Fitting a nanobody to a bacterial repressor, one question at a time

The most distinctive residue of this site is an arginine on the target, a long, positively charged side chain with oily and polar neighbours around it. The target is a transcriptional repressor from a Porphyromonadaceae bacterium, and the sequence shown may be one domain of it. The binder is a nanobody. Every structure and every outcome here is computed, not measured in a laboratory.

Target sequence: MEDPVIIQKLEHREIKPTAMWILVLKTLLKQTYAISVNDLENILDRADRITLFRTLKTFEQHGLVHRIDDGTGVMKYALTREAYHSAPERFHIHFFCTQCEKTYCILNSAIPDFKLPVNFRMDDVSVVMKGICDNCNHQSRQKINASDKSAP

Starting nanobody: QVQLQESGGGLVQAGGSLRLSCAASGGTSSIKNMAWFRQAPGKAREFAAGIITTNSMTDYEDSVKGRFTISRDNAKNTMYLQMNSLKPEDTAVYYCAAREEPVNIFYIDADLEWYWGKGTQVTVSS

Predicted structure:
Amino acid sequence: MEDPVIIQKLEHREIKPTAMWILVLKTLLKQTYAISVNDLENILDRADRITLFRTLKTFEQHGLVHRIDDGTGVMKYALTREAYHSAPERFHIHFFCTQCEKTYCILNSAIPDFKLPVNFRMDDVSVVMKGICDNCNHQSRQKINASDKSAP
Amino acid sequence: QVQLQESGGGLVQAGGSLRLSCAASGGTSSIKNMAWFRQAPGKAREFAAGIITTNSMTDYEDSVKGRFTISRDNAKNTMYLQMNSLKPEDTAVYYCAAREEPVNIFYIDADLEWYWGKGTQVTVSS
């Protein structure tokens, strides 16, 4: 039972740990990629879309999650890196897999210095890379290897 | 029952390098996360580096970022930690950890349920 860890993470972000918010965070902690409100609704059969959207908005306002526009027309959400163990992320790099359509948060890439016109102030930047994720690339190799073994 | 075997620890001078290995066996197809934790004398076991087995996403504790690289050989169920530019404060017992329940890469925590290796000592002399 890992509820004490989940409650601690909510309280660190100054979010009152209600049963619904504990449930949503437990679900997000199990996701290894960004998810939409629709994905979350499908996972949490008893929660309605409006309640889930409001929960994600609250989590975003307190810095627990961030919103991702990956160019698909569907907004996705991912857990923000925890400040205790890491410097807070000001800029986000994301990777959209064109095969499985999952979106991942990438931390180990440097964001180049941006040159702005005089008196422009940057408040935020988001980078989306597109390609084939490790899982999909691995599955393609397995299919190729299996076909080679079956070849006459 | 998942079993983990660490190797590659030892004594090294500051600025040197070591490569740790963690071989996983015993039901390894269900492993969703692997991580390295370290415990310096008198301190709690702390996250150093983690990896998601299904997509190879990684994260690092700030003090090792840029110096340590975690990787995994999917075919051998073996995780590695390449440790470069070692400092005396890196001296610790390093534990391999594996988990069957997925956890988001940014929220790896020693207080979650893990299978643990026995640890390997890394000593960095000044």

Residues are numbered sequentially along each chain. The target's arginine is R81. In the starting model, the binder's D59 and D62 form salt bridges with it, and F106 packs against it. Further along CDR3, the binder's long third loop, Y107 lies against the target's L29 and L79, N104 bonds to the strand-like backbone at L29, and D109 pairs with the target's K9. Each variant below is compared with the running best, which at first is this starting design.

What does E113D do, shortening an acid near the end of CDR3?

Prediction: E113D scores about level with the running best, which stays as it is. The backbone of E113 hydrogen-bonds to the target's E2. In the variant that bond is gone, and D113 sits near E2 with the same negative charge. The two acids differ only in length, which may be why so little changes.

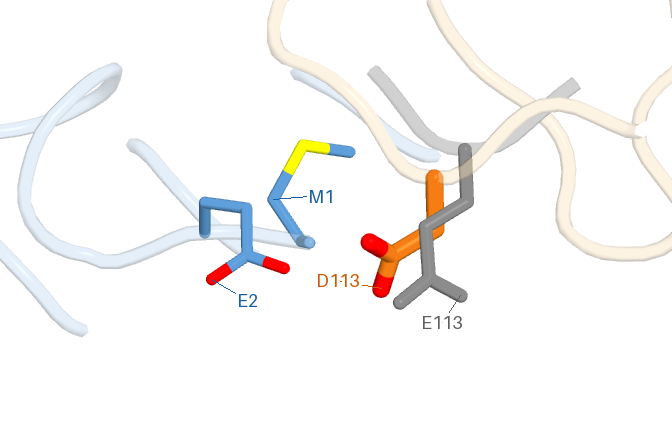
E113D beside the target's M1 and E2, with the old side chain in gray, the new one in orange and the target's residues in blue. Here and below, any dashes link polar atoms that lie close in one sampled model; the text goes by what most predictions agree on, which may be fewer bonds.

What if two changes arrive together, D59L in CDR2 and L112F late in CDR3?

Prediction: the pair scores below the running best, and neither change is kept. Before, D59 forms a salt bridge with R81, while L112 packs on E2 and V5 of the target. After, the model finds no placement it can trust. Leucine cannot pair with R81's charge, which is a plausible part of the cause, but this variant cannot separate the two changes.

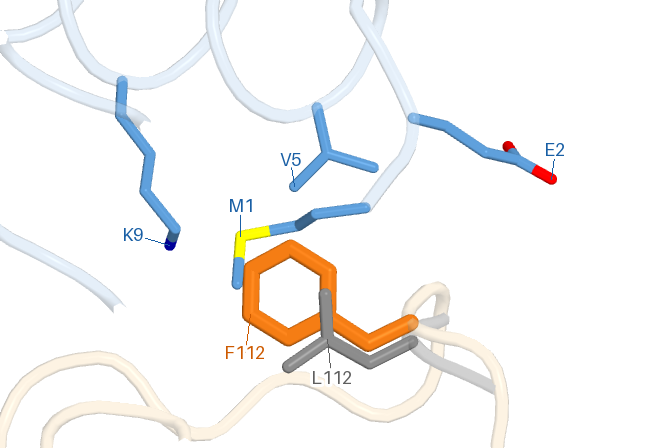
L112F near the target's M1, E2, V5 and K9.

What follows from F106G, which strips a large aromatic ring from the middle of CDR3?

Prediction: F106G comes out ahead, and it becomes the running best. F106 packs on R81, C105 and L107 of the target, whereas G106 makes only slight contact there. Its neighbours do more: I105 now packs on L107, and Y107 reaches T80 and R81. Perhaps the smaller residue gives them room to settle.

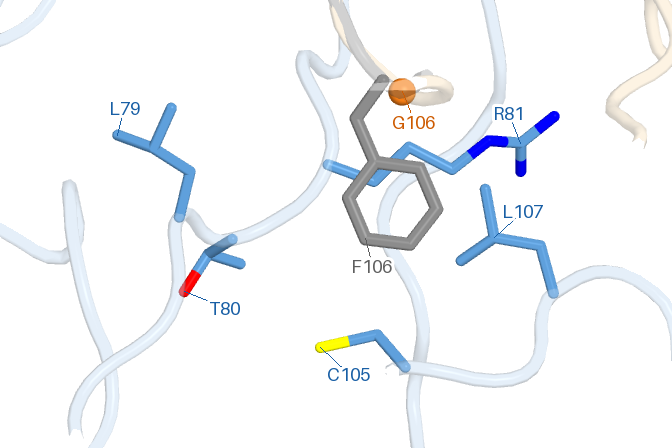
F106G near the target's L79, T80, R81, C105 and L107.

Now that position 106 holds glycine, what does G106T do by adding a small, branched side chain?

Prediction: G106T comes out behind, so the glycine stays. T106 does pack on R81 and L107, more contact than glycine makes. In exchange, I105 loses its packing on L107 and Y107 loses its packing on R81. The inference is that even a modest side chain here crowds its neighbours.

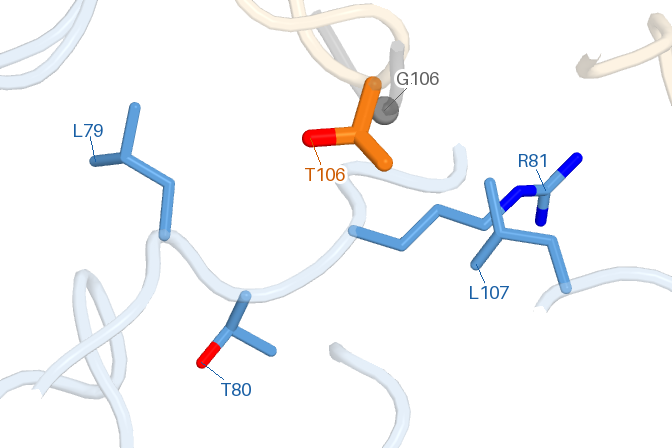
G106T near the target's L79, T80, R81 and L107.

What does Y107R do, trading the neighbouring tyrosine for a positively charged side chain?

Prediction: Y107R scores far below the running best and is dropped. Y107 packs on K9, L29, L79, T80, R81 and E82, and its side chain hydrogen-bonds to the backbone of T80. With arginine, no dependable pose emerges. Arginine lacks the aromatic ring that covers L29 and L79, a likely reason for the drop.

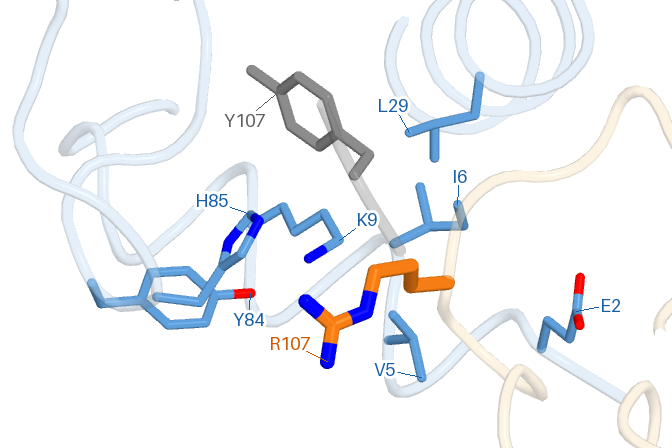
Y107R laid onto the earlier design's pose, near the target's E2, V5, I6, K9, L29, Y84 and H85.

In CDR2, what does M57L do, replacing one oily side chain with another?

Prediction: M57L scores above the running best and is carried forward. M57 packs on the target's Y104 and I106, while L57 keeps only Y104. Elsewhere, K65 no longer sits close to R81, a clash of like charges removed, but the backbone bond from E113 to E2 also disappears. These contacts do not clearly explain the gain.

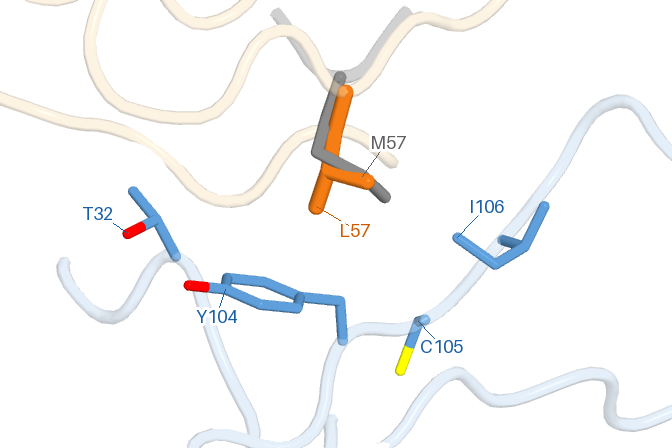
M57L near the target's T32, Y104, C105 and I106.

What does L57D do at the same place, putting an acid where the leucine is?

Prediction: L57D comes out far behind, and leucine stays. L57 packs on Y104, but with D57 the model no longer offers a pose to rely on. A small charged group is poorly suited to replace oily packing against an aromatic ring, which probably contributes.

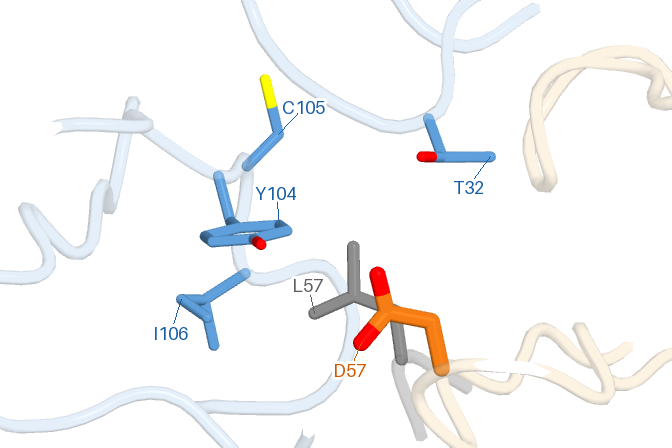
L57D near the target's T32, Y104, C105 and I106.

What does G106F do, returning the phenylalanine to CDR3 now that position 57 is leucine?

Prediction: G106F scores far below the running best, and the glycine stays. By contact alone it looks generous: F106 packs on L79, T80, R81, C105 and L107, P102 gains packing on K30, and L112 on V5. Yet I105 again loses L107. Crowding fits this result as it fits G106T, though it remains an inference.

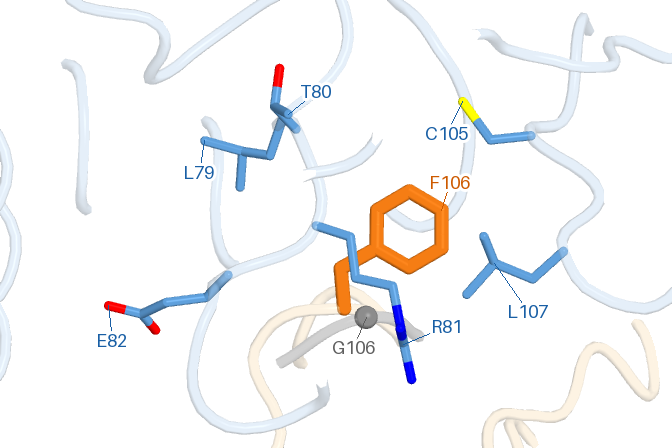
G106F near the target's L79, T80, R81, E82, C105 and L107.

What does D59I do in CDR2, this time with no second change beside it?

Prediction: D59I comes out far behind and is not kept. D59 packs on R81 and L107 and forms a salt bridge with R81. I59 still packs on both, and the backbone of Y60 gains a bond to N108, but the salt bridge is gone and I105 lets go of L107. The missing negative charge is the likeliest cause, since the packing at 59 survives.

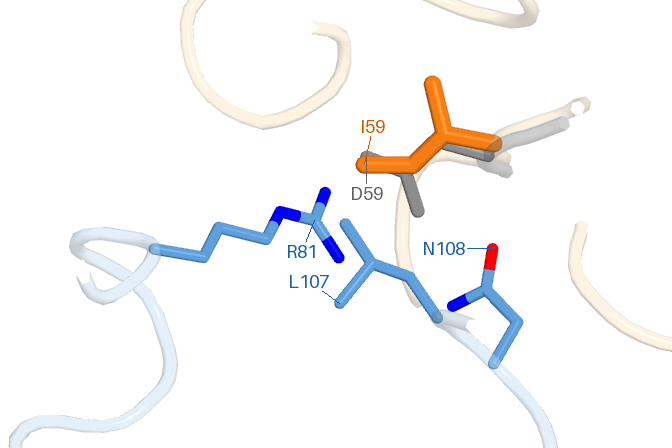
D59I near the target's R81, L107 and N108.

What do P102L and V103I do together, placing two larger oily side chains side by side in CDR3?

Prediction: the pair comes out ahead and becomes the running best. P102 and V103 make only light contact with the target, while L102 packs on K30 and T32, and I103 on L29. The backbone of G106 also bonds to H85, Y107 packs on Y84, and D109 hydrogen-bonds to Y84. There are losses too: E101's salt bridge with K30, I105's packing on L107 and Y107's on K9. Greater oily surface may help, but the two changes share the credit.

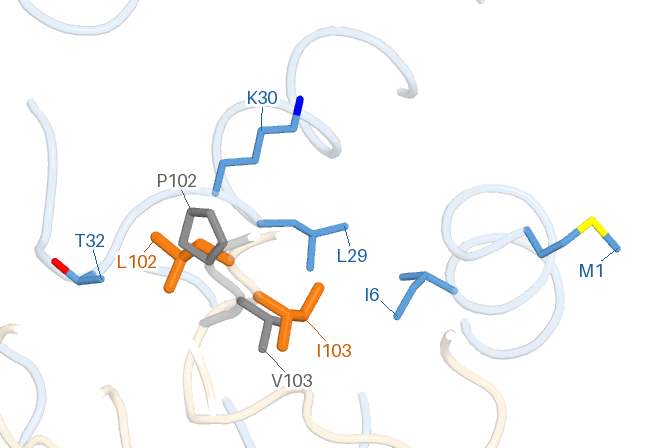
P102L and V103I near the target's M1, I6, L29, K30 and T32.

Could G106E, an acid placed within reach of R81, make use of that positive charge?

Prediction: G106E scores far below the running best, and glycine remains. E106 packs on R81 and L107 and keeps the backbone bond to H85, but no salt bridge between E106 and R81 appears. D62 gains one instead, while D59 loses its packing on R81 and I52 its packing on T32. As with threonine and phenylalanine, a side chain at 106 seems to disturb what surrounds it.

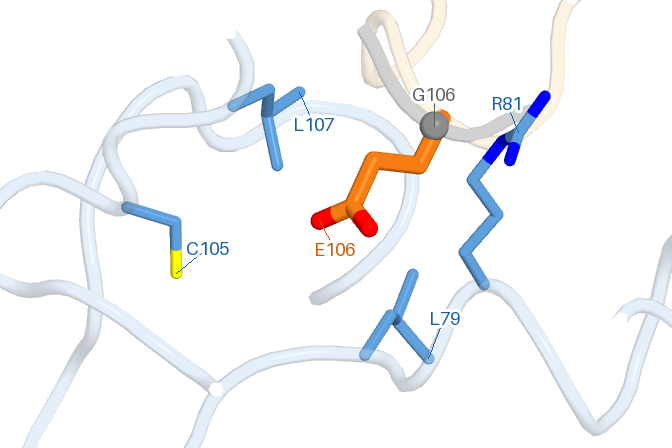
G106E near the target's L79, R81, C105 and L107.

What does E101R do, reversing the charge of a CDR3 residue that sits close to the target's E2?

Prediction: E101R comes out far behind, and the glutamate stays. On paper the swap relieves a clash, because E101 and E2 are both negative. The model nevertheless loses any trustworthy pose. One possible reason is that arginine brings a positive charge towards the target's K30, but with no reliable contacts to inspect, this stays open.

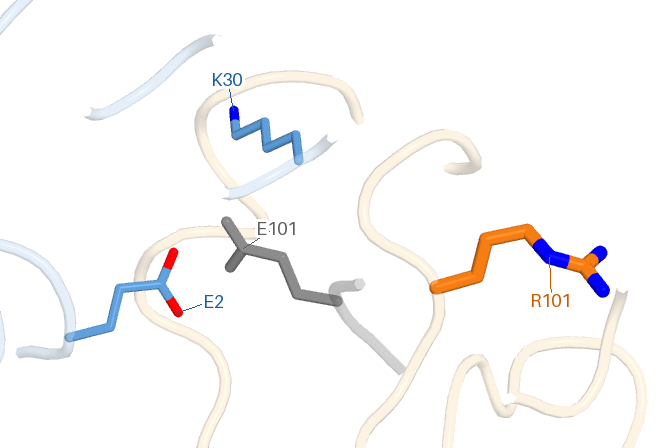
E101R laid onto the earlier design's pose, near the target's E2 and K30.

What do N104M and Y107L do together, turning two polar CDR3 residues into oily ones?

Prediction: the pair scores far below the running best, and both originals stay. N104 bonds backbone to backbone with L29, packs on L29 and L79, and uses its side chain to bond to the backbone of Q31. Y107 packs on L29, L79 and Y84 and bonds to the backbone of T80. With both replaced, the pose is no longer dependable. Neither oily side chain can make those hydrogen bonds, a probable factor, though the blame cannot be divided.

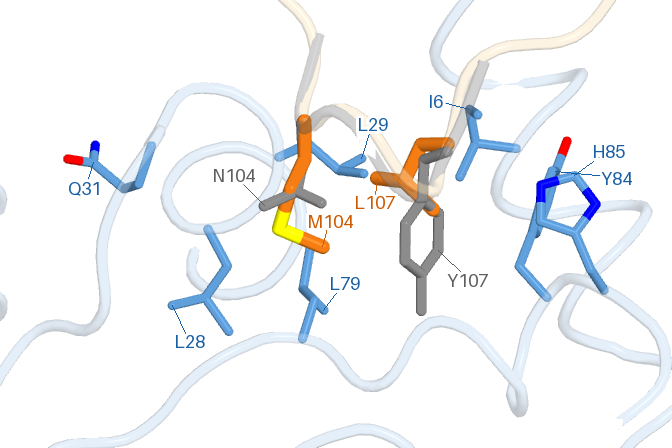
Y107L and N104M laid onto the earlier design's pose, near the target's I6, L28, L29, Q31, L79, Y84 and H85.

What do L57F and Y107H do together, one enlarging a CDR2 side chain and the other shrinking a CDR3 ring?

Prediction: this variant comes out far behind, and neither change is kept. F57 still packs on Y104. H107 still packs on L29 and L79 and bonds to the backbone of T80, but trades Y84 for E82. Elsewhere I52 loses T32, S56 loses its hydrogen bond to D134, and Y60 loses N108. Those scattered losses may matter, but they do not show which change is responsible.

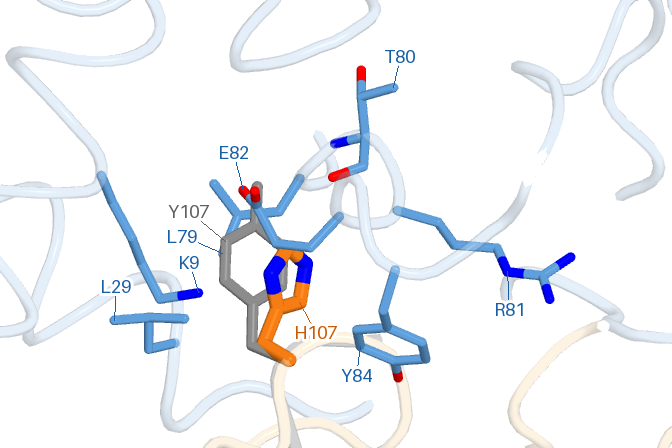
Y107H near the target's K9, L29, L79, T80, R81, E82 and Y84.

What does Y107D do on its own, putting a short acid in the tyrosine's place?

Prediction: Y107D scores far below the running best, and tyrosine stays. The packing on L29, L79 and Y84 and the bond to T80's backbone give way to no pose worth trusting. Aspartate is small and charged, so it cannot cover those oily residues as a tyrosine ring does, the same likely weakness as with arginine.

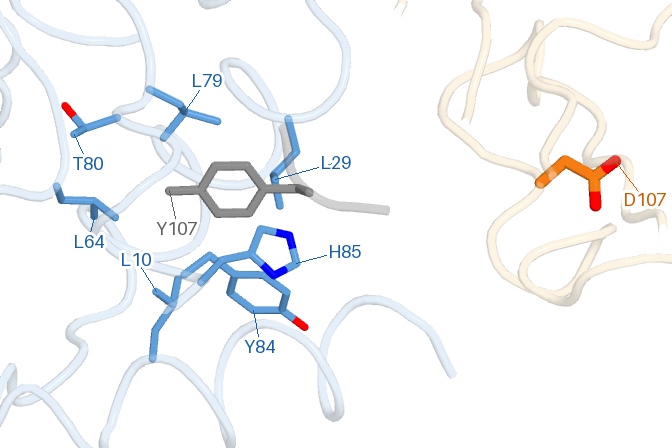
Y107D laid onto the earlier design's pose, near the target's L10, L29, L64, L79, T80, Y84 and H85.

What does D109H do, exchanging an acid in CDR3 for a ring?

Prediction: D109H scores below the running best and is not carried forward. D109 forms a salt bridge with K9, and both hydrogen-bonds to and packs on Y84. H109 keeps the packing and a hydrogen bond to K9, but not the salt bridge. D62 gains a salt bridge with R81, while L102 loses K30 and G106 loses its bond to H85. Losing a negative charge beside a lysine is a reasonable explanation.

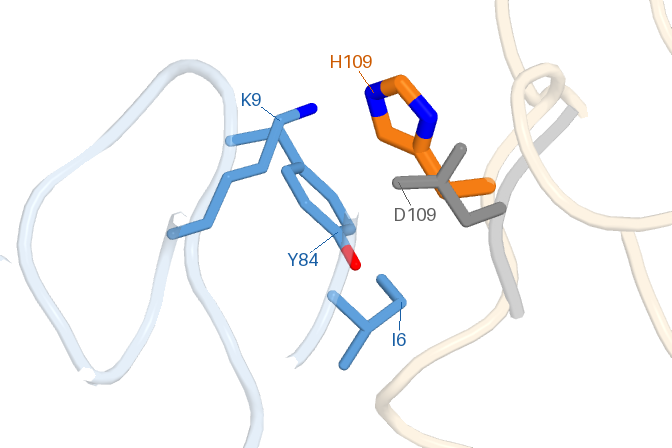
D109H near the target's I6, K9 and Y84.

The overall best is therefore the design carrying M57L, P102L, V103I and F106G, which scores far above the starting nanobody in the prediction.

Best design: QVQLQESGGGLVQAGGSLRLSCAASGGTSSIKNMAWFRQAPGKAREFAAGIITTNSLTDYEDSVKGRFTISRDNAKNTMYLQMNSLKPEDTAVYYCAAREELINIGYIDADLEWYWGKGTQVTVSS

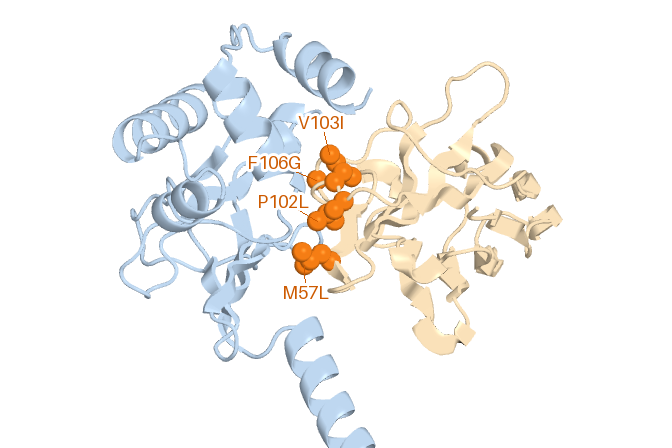
The whole complex, target in pale blue and binder in pale orange, with the side chains that differ from the start shown as orange spheres.

What does this target want from a binder? The predictions favor an acid at 59, facing R81: an oily isoleucine keeps the packing but scores far lower. They also favor an acid at 109, facing K9, over histidine. At 107 they favor tyrosine, which covers L29, L79 and Y84 while bonding to the backbone of T80. Arginine and aspartate each fail to replace it when tried alone, and leucine and histidine do no better in company with other changes.

At 106 the predictions favor no side chain at all. Threonine, phenylalanine and glutamate all make more contact than glycine and all score lower, so added contact is not a goal in itself. At 57, leucine is favored over methionine and clearly over aspartate, while phenylalanine is seen only alongside Y107H. Larger oily residues at 102 and 103 are favored as a pair, with their separate shares unknown. Glutamate at 101 is favored over arginine, for reasons the contacts leave unclear. N104 has a rich set of bonds and is best left alone, although its only replacement comes together with another.

The things to avoid, then, are losing the acids that face R81 and K9, putting charge where oily or aromatic packing is needed, and filling the space that glycine leaves open at 106.